# Nanobody Mutations Against a Fibronectin Type-III Domain

The target is a fibronectin type-III domain-containing protein from an unclassified member of the Bacteroidota.

Target sequence: MEEPSYREEENTVKPADKEESNADAVEWGPTSTTVTTDSITDISRTSAKAGGYVINPDDDLIITAGVCFSTESNPVAYEDDSFVLQGISDSGEGFTLNLENLAPNTLYYAKAFVAVWTWSNFGLAYGNEVTFTTGQ

Starting nanobody sequence: QVQLVESGGGLVQAGGSLRLSCAASGSIFDDYLMGWYRQAPGKQRELVATIDNYGKSQYADSVKGRFTISRDNAKNTVYLQMNSLKPEDTAVYYCRHNELGPGRVLSYWGQGTQVTVSS

This is the structural model for those sequences.
Amino acid sequence: MEEPSYREEENTVKPADKEESNADAVEWGPTSTTVTTDSITDISRTSAKAGGYVINPDDDLIITAGVCFSTESNPVAYEDDSFVLQGISDSGEGFTLNLENLAPNTLYYAKAFVAVWTWSNFGLAYGNEVTFTTGQ
Amino acid sequence: QVQLVESGGGLVQAGGSLRLSCAASGSIFDDYLMGWYRQAPGKQRELVATIDNYGKSQYADSVKGRFTISRDNAKNTVYLQMNSLKPEDTAVYYCRHNELGPGRVLSYWGQGTQVTVSS
């Protein structure tokens, strides 16, 4: 298992330790924004090409878009490894990312994701799950 | 942990201007979405303006064209320039920082700064 170049080894002390007196926990809410997960291509021993396609019909503020991945099914954004698109994403365009520093000969599960602020709430959408296996 | 300190509130005559500041300290890794809210007496807290880490901003209709949100990433500070103030803008103004997580967004609030607009 390998840490992606963007998502560092997060402090292992996740927000399970509770917090600031003024902190609120707000669940991810519904959003009209969707994303699809591209098939994985250009698979090598330690890398692959991933991507997705965002549809943002209400022009919500896109916080981030990317691909999360894991050696177990159902990878989770903001917990599992991910590569994220830097900069502004346009609705109606695809994006591509190079997944690097992968373990060789290893089955991975991947999902595209997009996080948005919907004026009244926060939305997180996942694309379909895809799988791929790195080369020997 | 994130700590937020607002400043810049005060008493101003209608038509005047104020500039609010919100300095964030602690973890700067999670400052992708910052914003200003306000709460007038007897009303619910409402969103005024937001700004992302790239400077893209959004505004409530009631303040569009009069208020400008901006950020200085080097100082972890967000500003709200309020022009053409009206008595209806009287409220406690709060800044908000959001930390994105797998099951939820964890929001941190400042203690607020009072803005009073006299007629």

None of these nanobodies has been made or tested; every structure, and every effect on binding, is a computed prediction. Residues are numbered sequentially along each chain.

## 1. Asparagine 98 to serine, with leucine 100 to phenylalanine

Both mutations sit in CDR3 of the binder. The double mutant ranks higher than the starting design and becomes the baseline. Leu100 packs against the target's Trp28, Ile63 and Tyr78; Phe100 keeps all three and adds Phe122. Residue 98 rests on Phe122 before and after. The binder also shifts its placement: the Gln58 side chain gains a hydrogen bond to the backbone of Ile62, while Leu33 and Thr50 lose their packing on Trp117. A larger aromatic side chain probably suits this greasy, aromatic patch, but the two mutations arrive together, so neither can be credited alone.

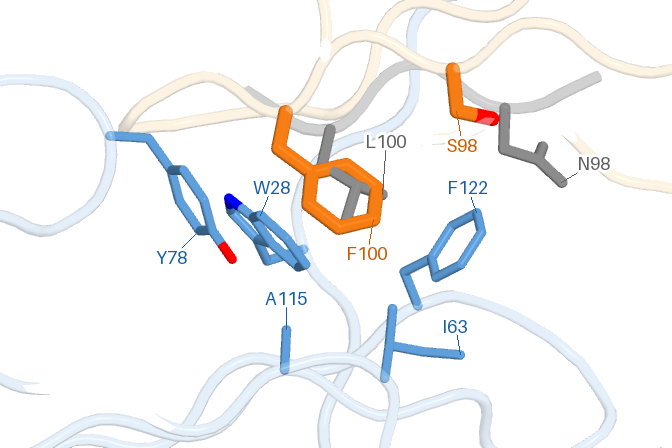
Binder mutations L100F and N98S near target residues Trp28, Ile63, Tyr78, Ala115 and Phe122; old side chains are gray, new ones orange and target residues blue. The close-ups each come from a single predicted structure, whose polar contacts are dashed; some don't hold up in repeat predictions, and the text doesn't count them.

## 2. Phenylalanine 100 to isoleucine

This mutant is predicted to bind far more weakly, and the baseline stands. Ile100 still packs on the target's Trp28, Ile63 and Tyr78 but loses Phe122. The binding pose moves again, and Leu33 and Thr50 recover their packing on Trp117, which evidently does not compensate. The likely reason is that isoleucine is smaller than phenylalanine and not aromatic, so it fills less of this patch. Serine 98 is unchanged here, so the comparison isolates position 100.

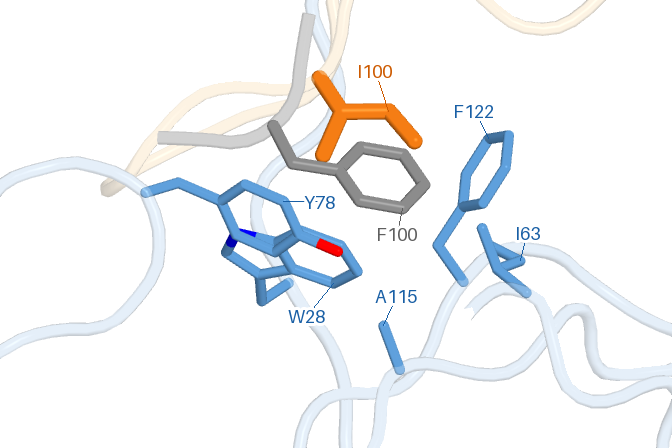
Binder mutation F100I, with target residues Trp28, Ile63, Tyr78, Ala115 and Phe122.

## 3. Glutamine 58 to lysine, with proline 102 to glycine

One mutation is in CDR2, the other in CDR3. Together they rank far lower than the baseline, which is kept. Gln58 packs on the target's Leu61 and its side chain bonds to the backbone of Ile62. Lys58 gives up both, bonding instead to the backbone of Asp59 and packing on Trp119. Pro102 packs on Tyr78 and Glu79, whereas Gly102 makes only slight contact there. Glycine has no side chain to pack with, which may be part of the cost, but the pair cannot be separated, and the whole binder also shifts.

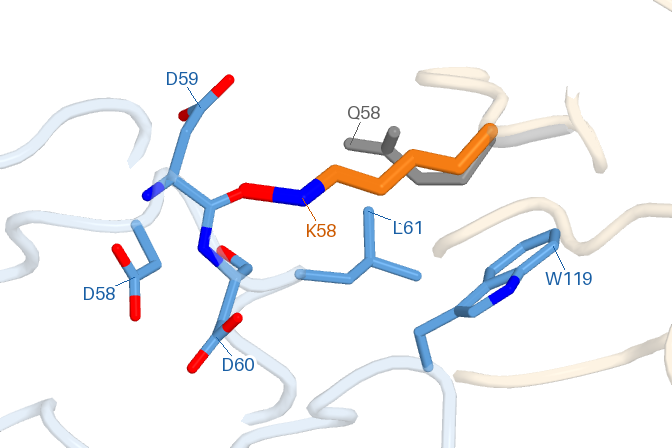
Binder mutation Q58K, with target residues Asp58, Asp59, Asp60, Leu61 and Trp119.

## 4. Glycine 103 to threonine

The mutant ranks level with the baseline, so this CDR3 mutation is not carried forward. Gly103 lies lightly against the target's Glu27 and Trp28; Thr103 forms a backbone-to-backbone hydrogen bond with Trp28. Arg104 next door gains packing on Val26 and Glu27, but Trp109 loses its backbone bond with Asn22. These gains and losses may simply offset one another.

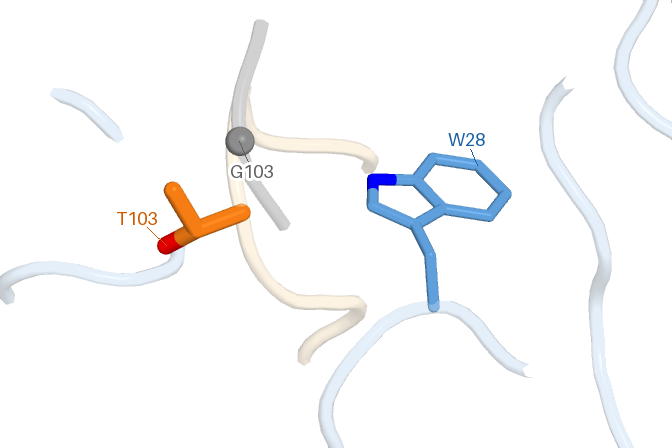
Binder mutation G103T beside target residue Trp28.

## 5. Aspartate 52 to threonine

With this CDR2 mutation the binder ranks higher, and the mutant becomes the new baseline. Asp52 has no steady contact with the target, while Thr52 packs on Leu61. The pose adjusts around it: Leu33 packs on Trp117, and the Tyr54 side chain bonds to the backbone of Ile62. In exchange, Gln58 loses its own bond to that backbone, and Arg96 its packing on Phe122. A plausible reason is that an uncharged side chain with a methyl group sits more comfortably beside leucine than a charged carboxylate does.

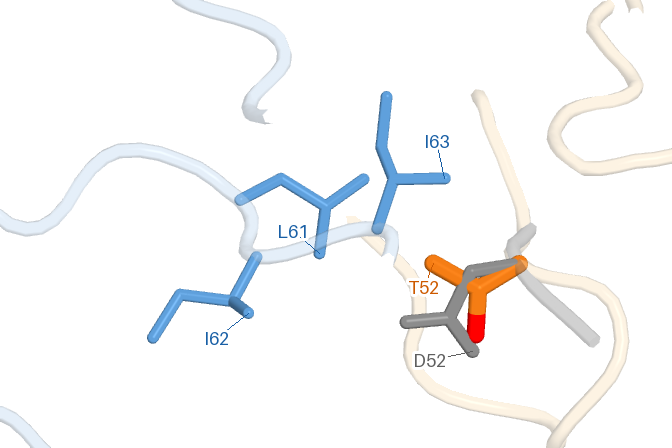
Binder mutation D52T, with target residues Leu61, Ile62 and Ile63.

## 6. Tyrosine 108 to valine

Predicted binding is essentially unchanged, and the baseline stays. Tyr108, near the end of CDR3, packs on the target's Asn22 and Ala23. Val108 is smaller and only grazes them. Losing that much contact at no visible cost suggests that this edge of the interface contributes little.

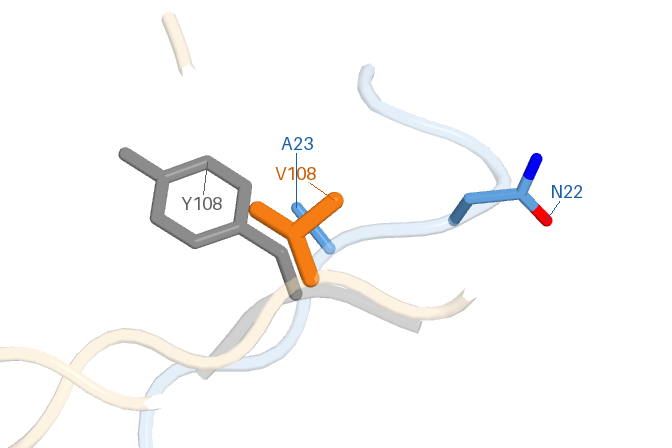
Binder mutation Y108V, with target residues Asn22 and Ala23.

## 7. Tyrosine 108 to tryptophan

Here the same position receives a larger side chain, and again the mutant ranks about equal to the baseline, which is retained. Trp108 keeps the packing on Asn22 and Ala23, reaches Glu20 as well, and hydrogen-bonds to Asn22. Elsewhere, the binder's Glu99 forms a salt bridge with the target's Lys18. On paper the contacts improve; they do not explain why the ranking fails to follow.

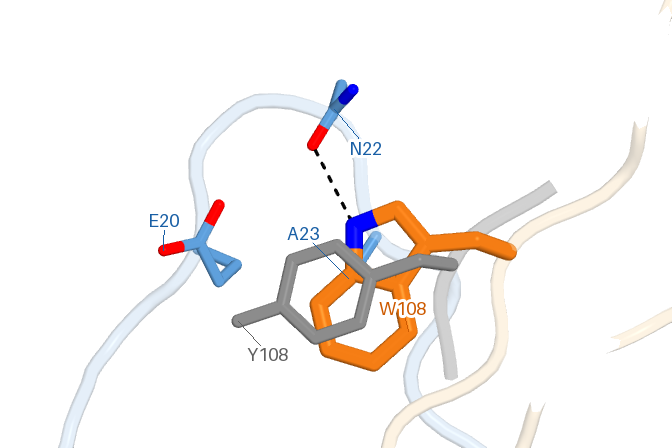
Binder mutation Y108W, with target residues Glu20, Asn22 and Ala23.

## 8. Lysine 56 to arginine, with valine 105 to methionine

This double mutant, spanning CDR2 and CDR3, shows no meaningful change in rank, and neither mutation is adopted. Lys56 packs on the target's Leu61; Arg56 does too, adding Pro4 and a salt bridge with Asp90. Met105 keeps the backbone-to-backbone bond with Val26 and the packing on Trp28 and Phe122, but loses the packing on Val26. A gain at one position could be hiding a loss at the other, and this mutant cannot tell us.

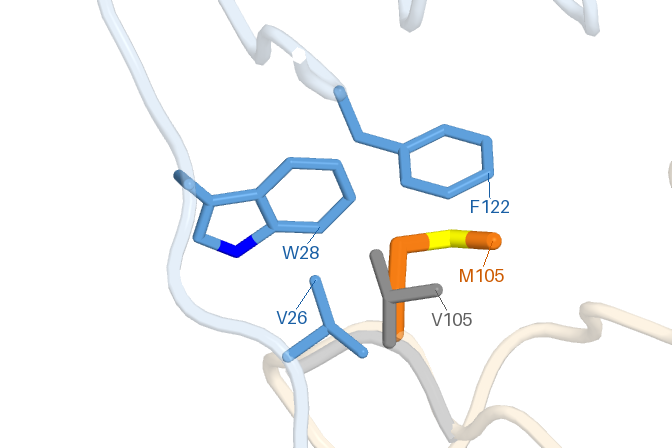
Binder mutation V105M, with target residues Val26, Trp28 and Phe122.

## 9. Serine 107 to aspartate

The ranking barely moves, and the baseline is unchanged. Ser107 in CDR3 pairs with the target's Asp24, backbone to backbone, and Asp107 does exactly the same. Since the backbone makes this contact, the side chain probably matters little, even though the mutation places a second negative charge near Asp24.

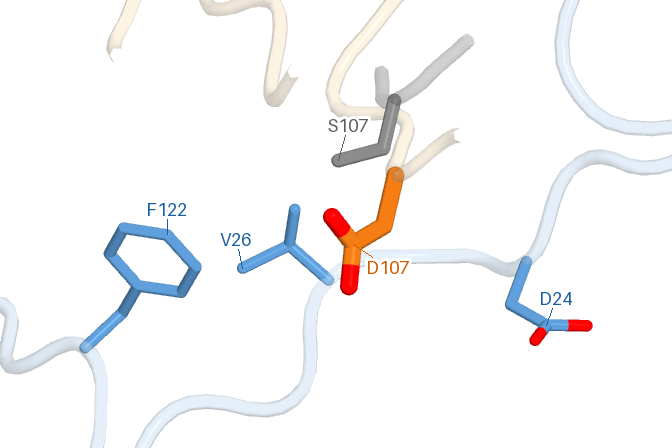
Binder mutation S107D, with target residues Asp24, Val26 and Phe122.

## 10. Arginine 96 to tryptophan

Placing a large aromatic at the start of CDR3 leaves the mutant on a par with the baseline, which is kept. Arg96 lightly touches the target's Val26, Trp117 and Phe122. Trp96 packs firmly on Trp117 and Phe122, as an aromatic might be expected to, but Val105 loses its packing on Val26. That loss may cancel the gain.

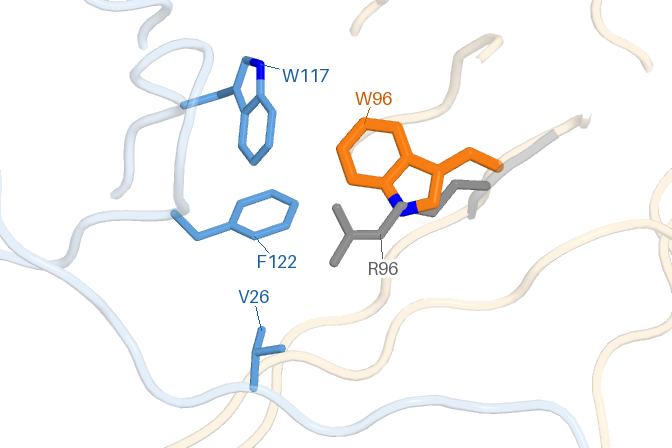
Binder mutation R96W, with target residues Val26, Trp117 and Phe122.

## 11. Tyrosine 59 to arginine

This mutant also ranks about the same, and the mutation is left out. Both Tyr59 and Arg59, at the end of CDR2, make only marginal contact with the target's Trp119. A residue this peripheral probably has little influence. Asp31 in CDR1 does gain a hydrogen bond to the target's Tyr78, with no visible benefit.

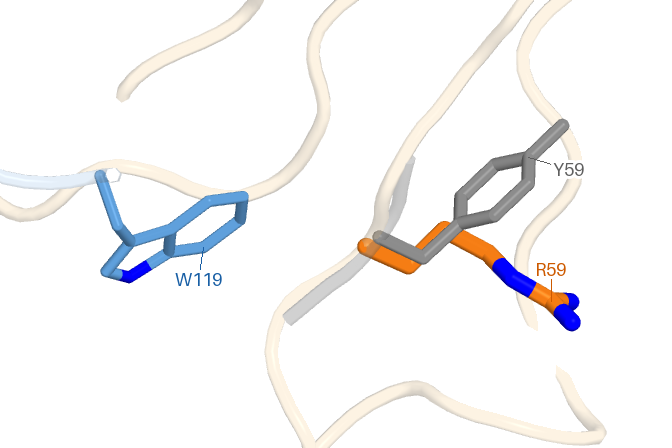
Binder mutation Y59R beside target residue Trp119.

## 12. Tyrosine 32 to isoleucine

Rank holds steady with this CDR1 mutation, and the baseline remains. Tyr32 packs on the target's Ile63; Ile32 packs there and on Phe122. Meanwhile Phe100 loses its own packing on Phe122. One greasy contact seems to replace another, which would fit the flat result.

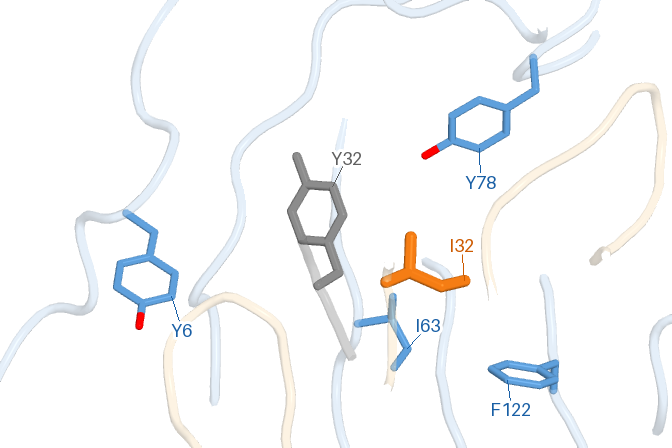
Binder mutation Y32I, with target residues Tyr6, Ile63, Tyr78 and Phe122.

## 13. Lysine 56 to asparagine

No real difference in predicted binding appears, so lysine stays in the baseline. Lys56 packs on the target's Leu61, while the shorter Asn56 makes only faint contacts with Leu61, Ile62, Ile88 and Ser89. Tyr54 exchanges its bond to the backbone of Ile62 for one to Thr64, and Asp31 bonds to Tyr78. The new bonds may make up for the lost packing.

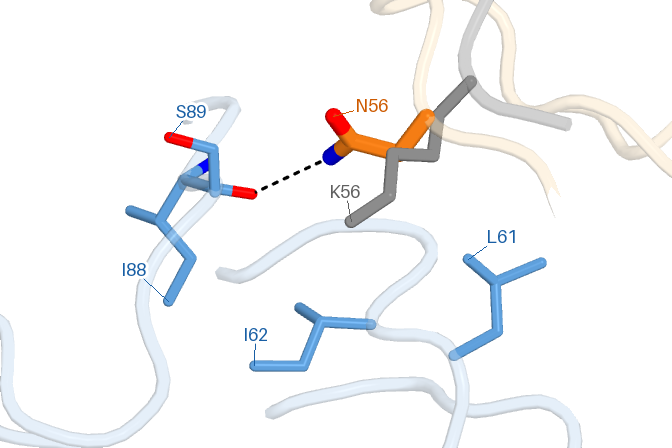
Binder mutation K56N, with target residues Leu61, Ile62, Ile88 and Ser89.

## 14. Leucine 33 to proline, with phenylalanine 100 to tyrosine

The pair ranks lower than the baseline, which is kept. Leu33 in CDR1 packs on the target's Ile63, Trp117 and Phe122; Pro33 loses Phe122. Tyr100 retains Trp28, Ile63 and Tyr78 but loses Ala115 and Phe122. The pose shifts, and Tyr37 gains a hydrogen bond to Trp117. Less contact with the greasy Phe122 is a likely factor, though the two mutations cannot be judged separately.

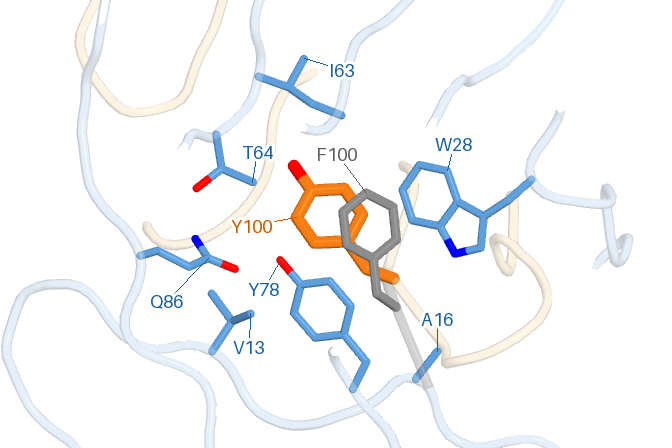
Binder mutation F100Y, with target residues Val13, Ala16, Trp28, Ile63, Thr64, Tyr78 and Gln86.

## 15. Tyrosine 32 to asparagine

The mutant is predicted to bind more tightly than the baseline and replaces it. Asn32 itself does less than Tyr32, merely brushing the target's Ile63. The gains lie nearby: Asp31 hydrogen-bonds to both Thr64 and Tyr78, and Arg96 packs on Phe122. The bond to Thr64 may be what counts, since mutants 11 and 13 gain the one to Tyr78 without ranking higher. That remains a tentative reading.

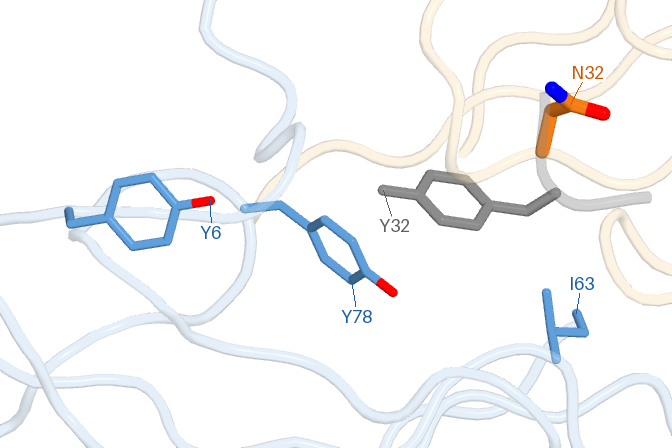
Binder mutation Y32N, with target residues Tyr6, Ile63 and Tyr78.

## The final design

The last mutant is the best overall. It carries Asn32, Thr52, Ser98 and Phe100, and ranks far higher than the starting design.

Final nanobody sequence: QVQLVESGGGLVQAGGSLRLSCAASGSIFDDNLMGWYRQAPGKQRELVATITNYGKSQYADSVKGRFTISRDNAKNTVYLQMNSLKPEDTAVYYCRHSEFGPGRVLSYWGQGTQVTVSS

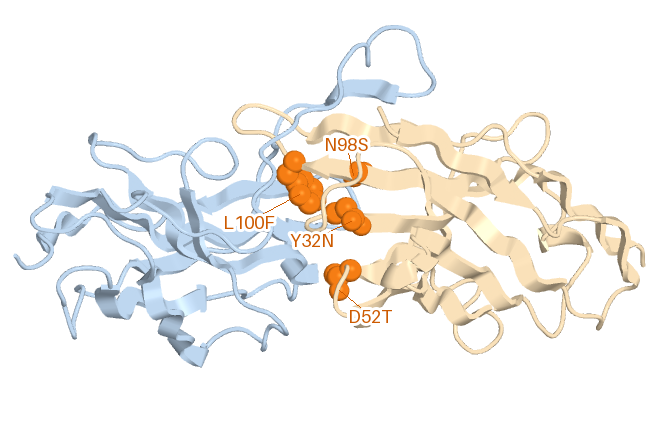
The whole final complex, with the target in pale blue, the binder in pale orange and the side chains that differ from the start as orange spheres.

## What this target wants from a binder

The predictions favor a greasy, aromatic centre. Position 100 matters most clearly: phenylalanine packs among the target's Trp28, Ile63, Tyr78 and Phe122, and isoleucine there ranks far lower. Tyrosine is doubtful, having been tried only alongside Pro33. Leucine 33 supports the same patch, and its replacement by proline carries the same doubt.

In CDR2, position 52 favors a small, uncharged side chain such as threonine beside Leu61, rather than aspartate. Keeping Gln58 and Pro102 is the cautious choice, since changing both together is costly. Position 56 is tolerant: asparagine ranks level with lysine, and arginine does no visible harm when paired with Met105.

In CDR1, position 32 favors asparagine over tyrosine or isoleucine, perhaps because Asp31 can then bond to Thr64.

Along the target's edge strand, residues 105 and 107 pair through their backbones with Val26 and Asp24, so the loop's path probably matters more than the side chain at 107. Positions 59, 96, 103 and 108 accept the changes tried without gain. The broader lesson is that an added contact, even a salt bridge or hydrogen bond, does not by itself promise tighter predicted binding.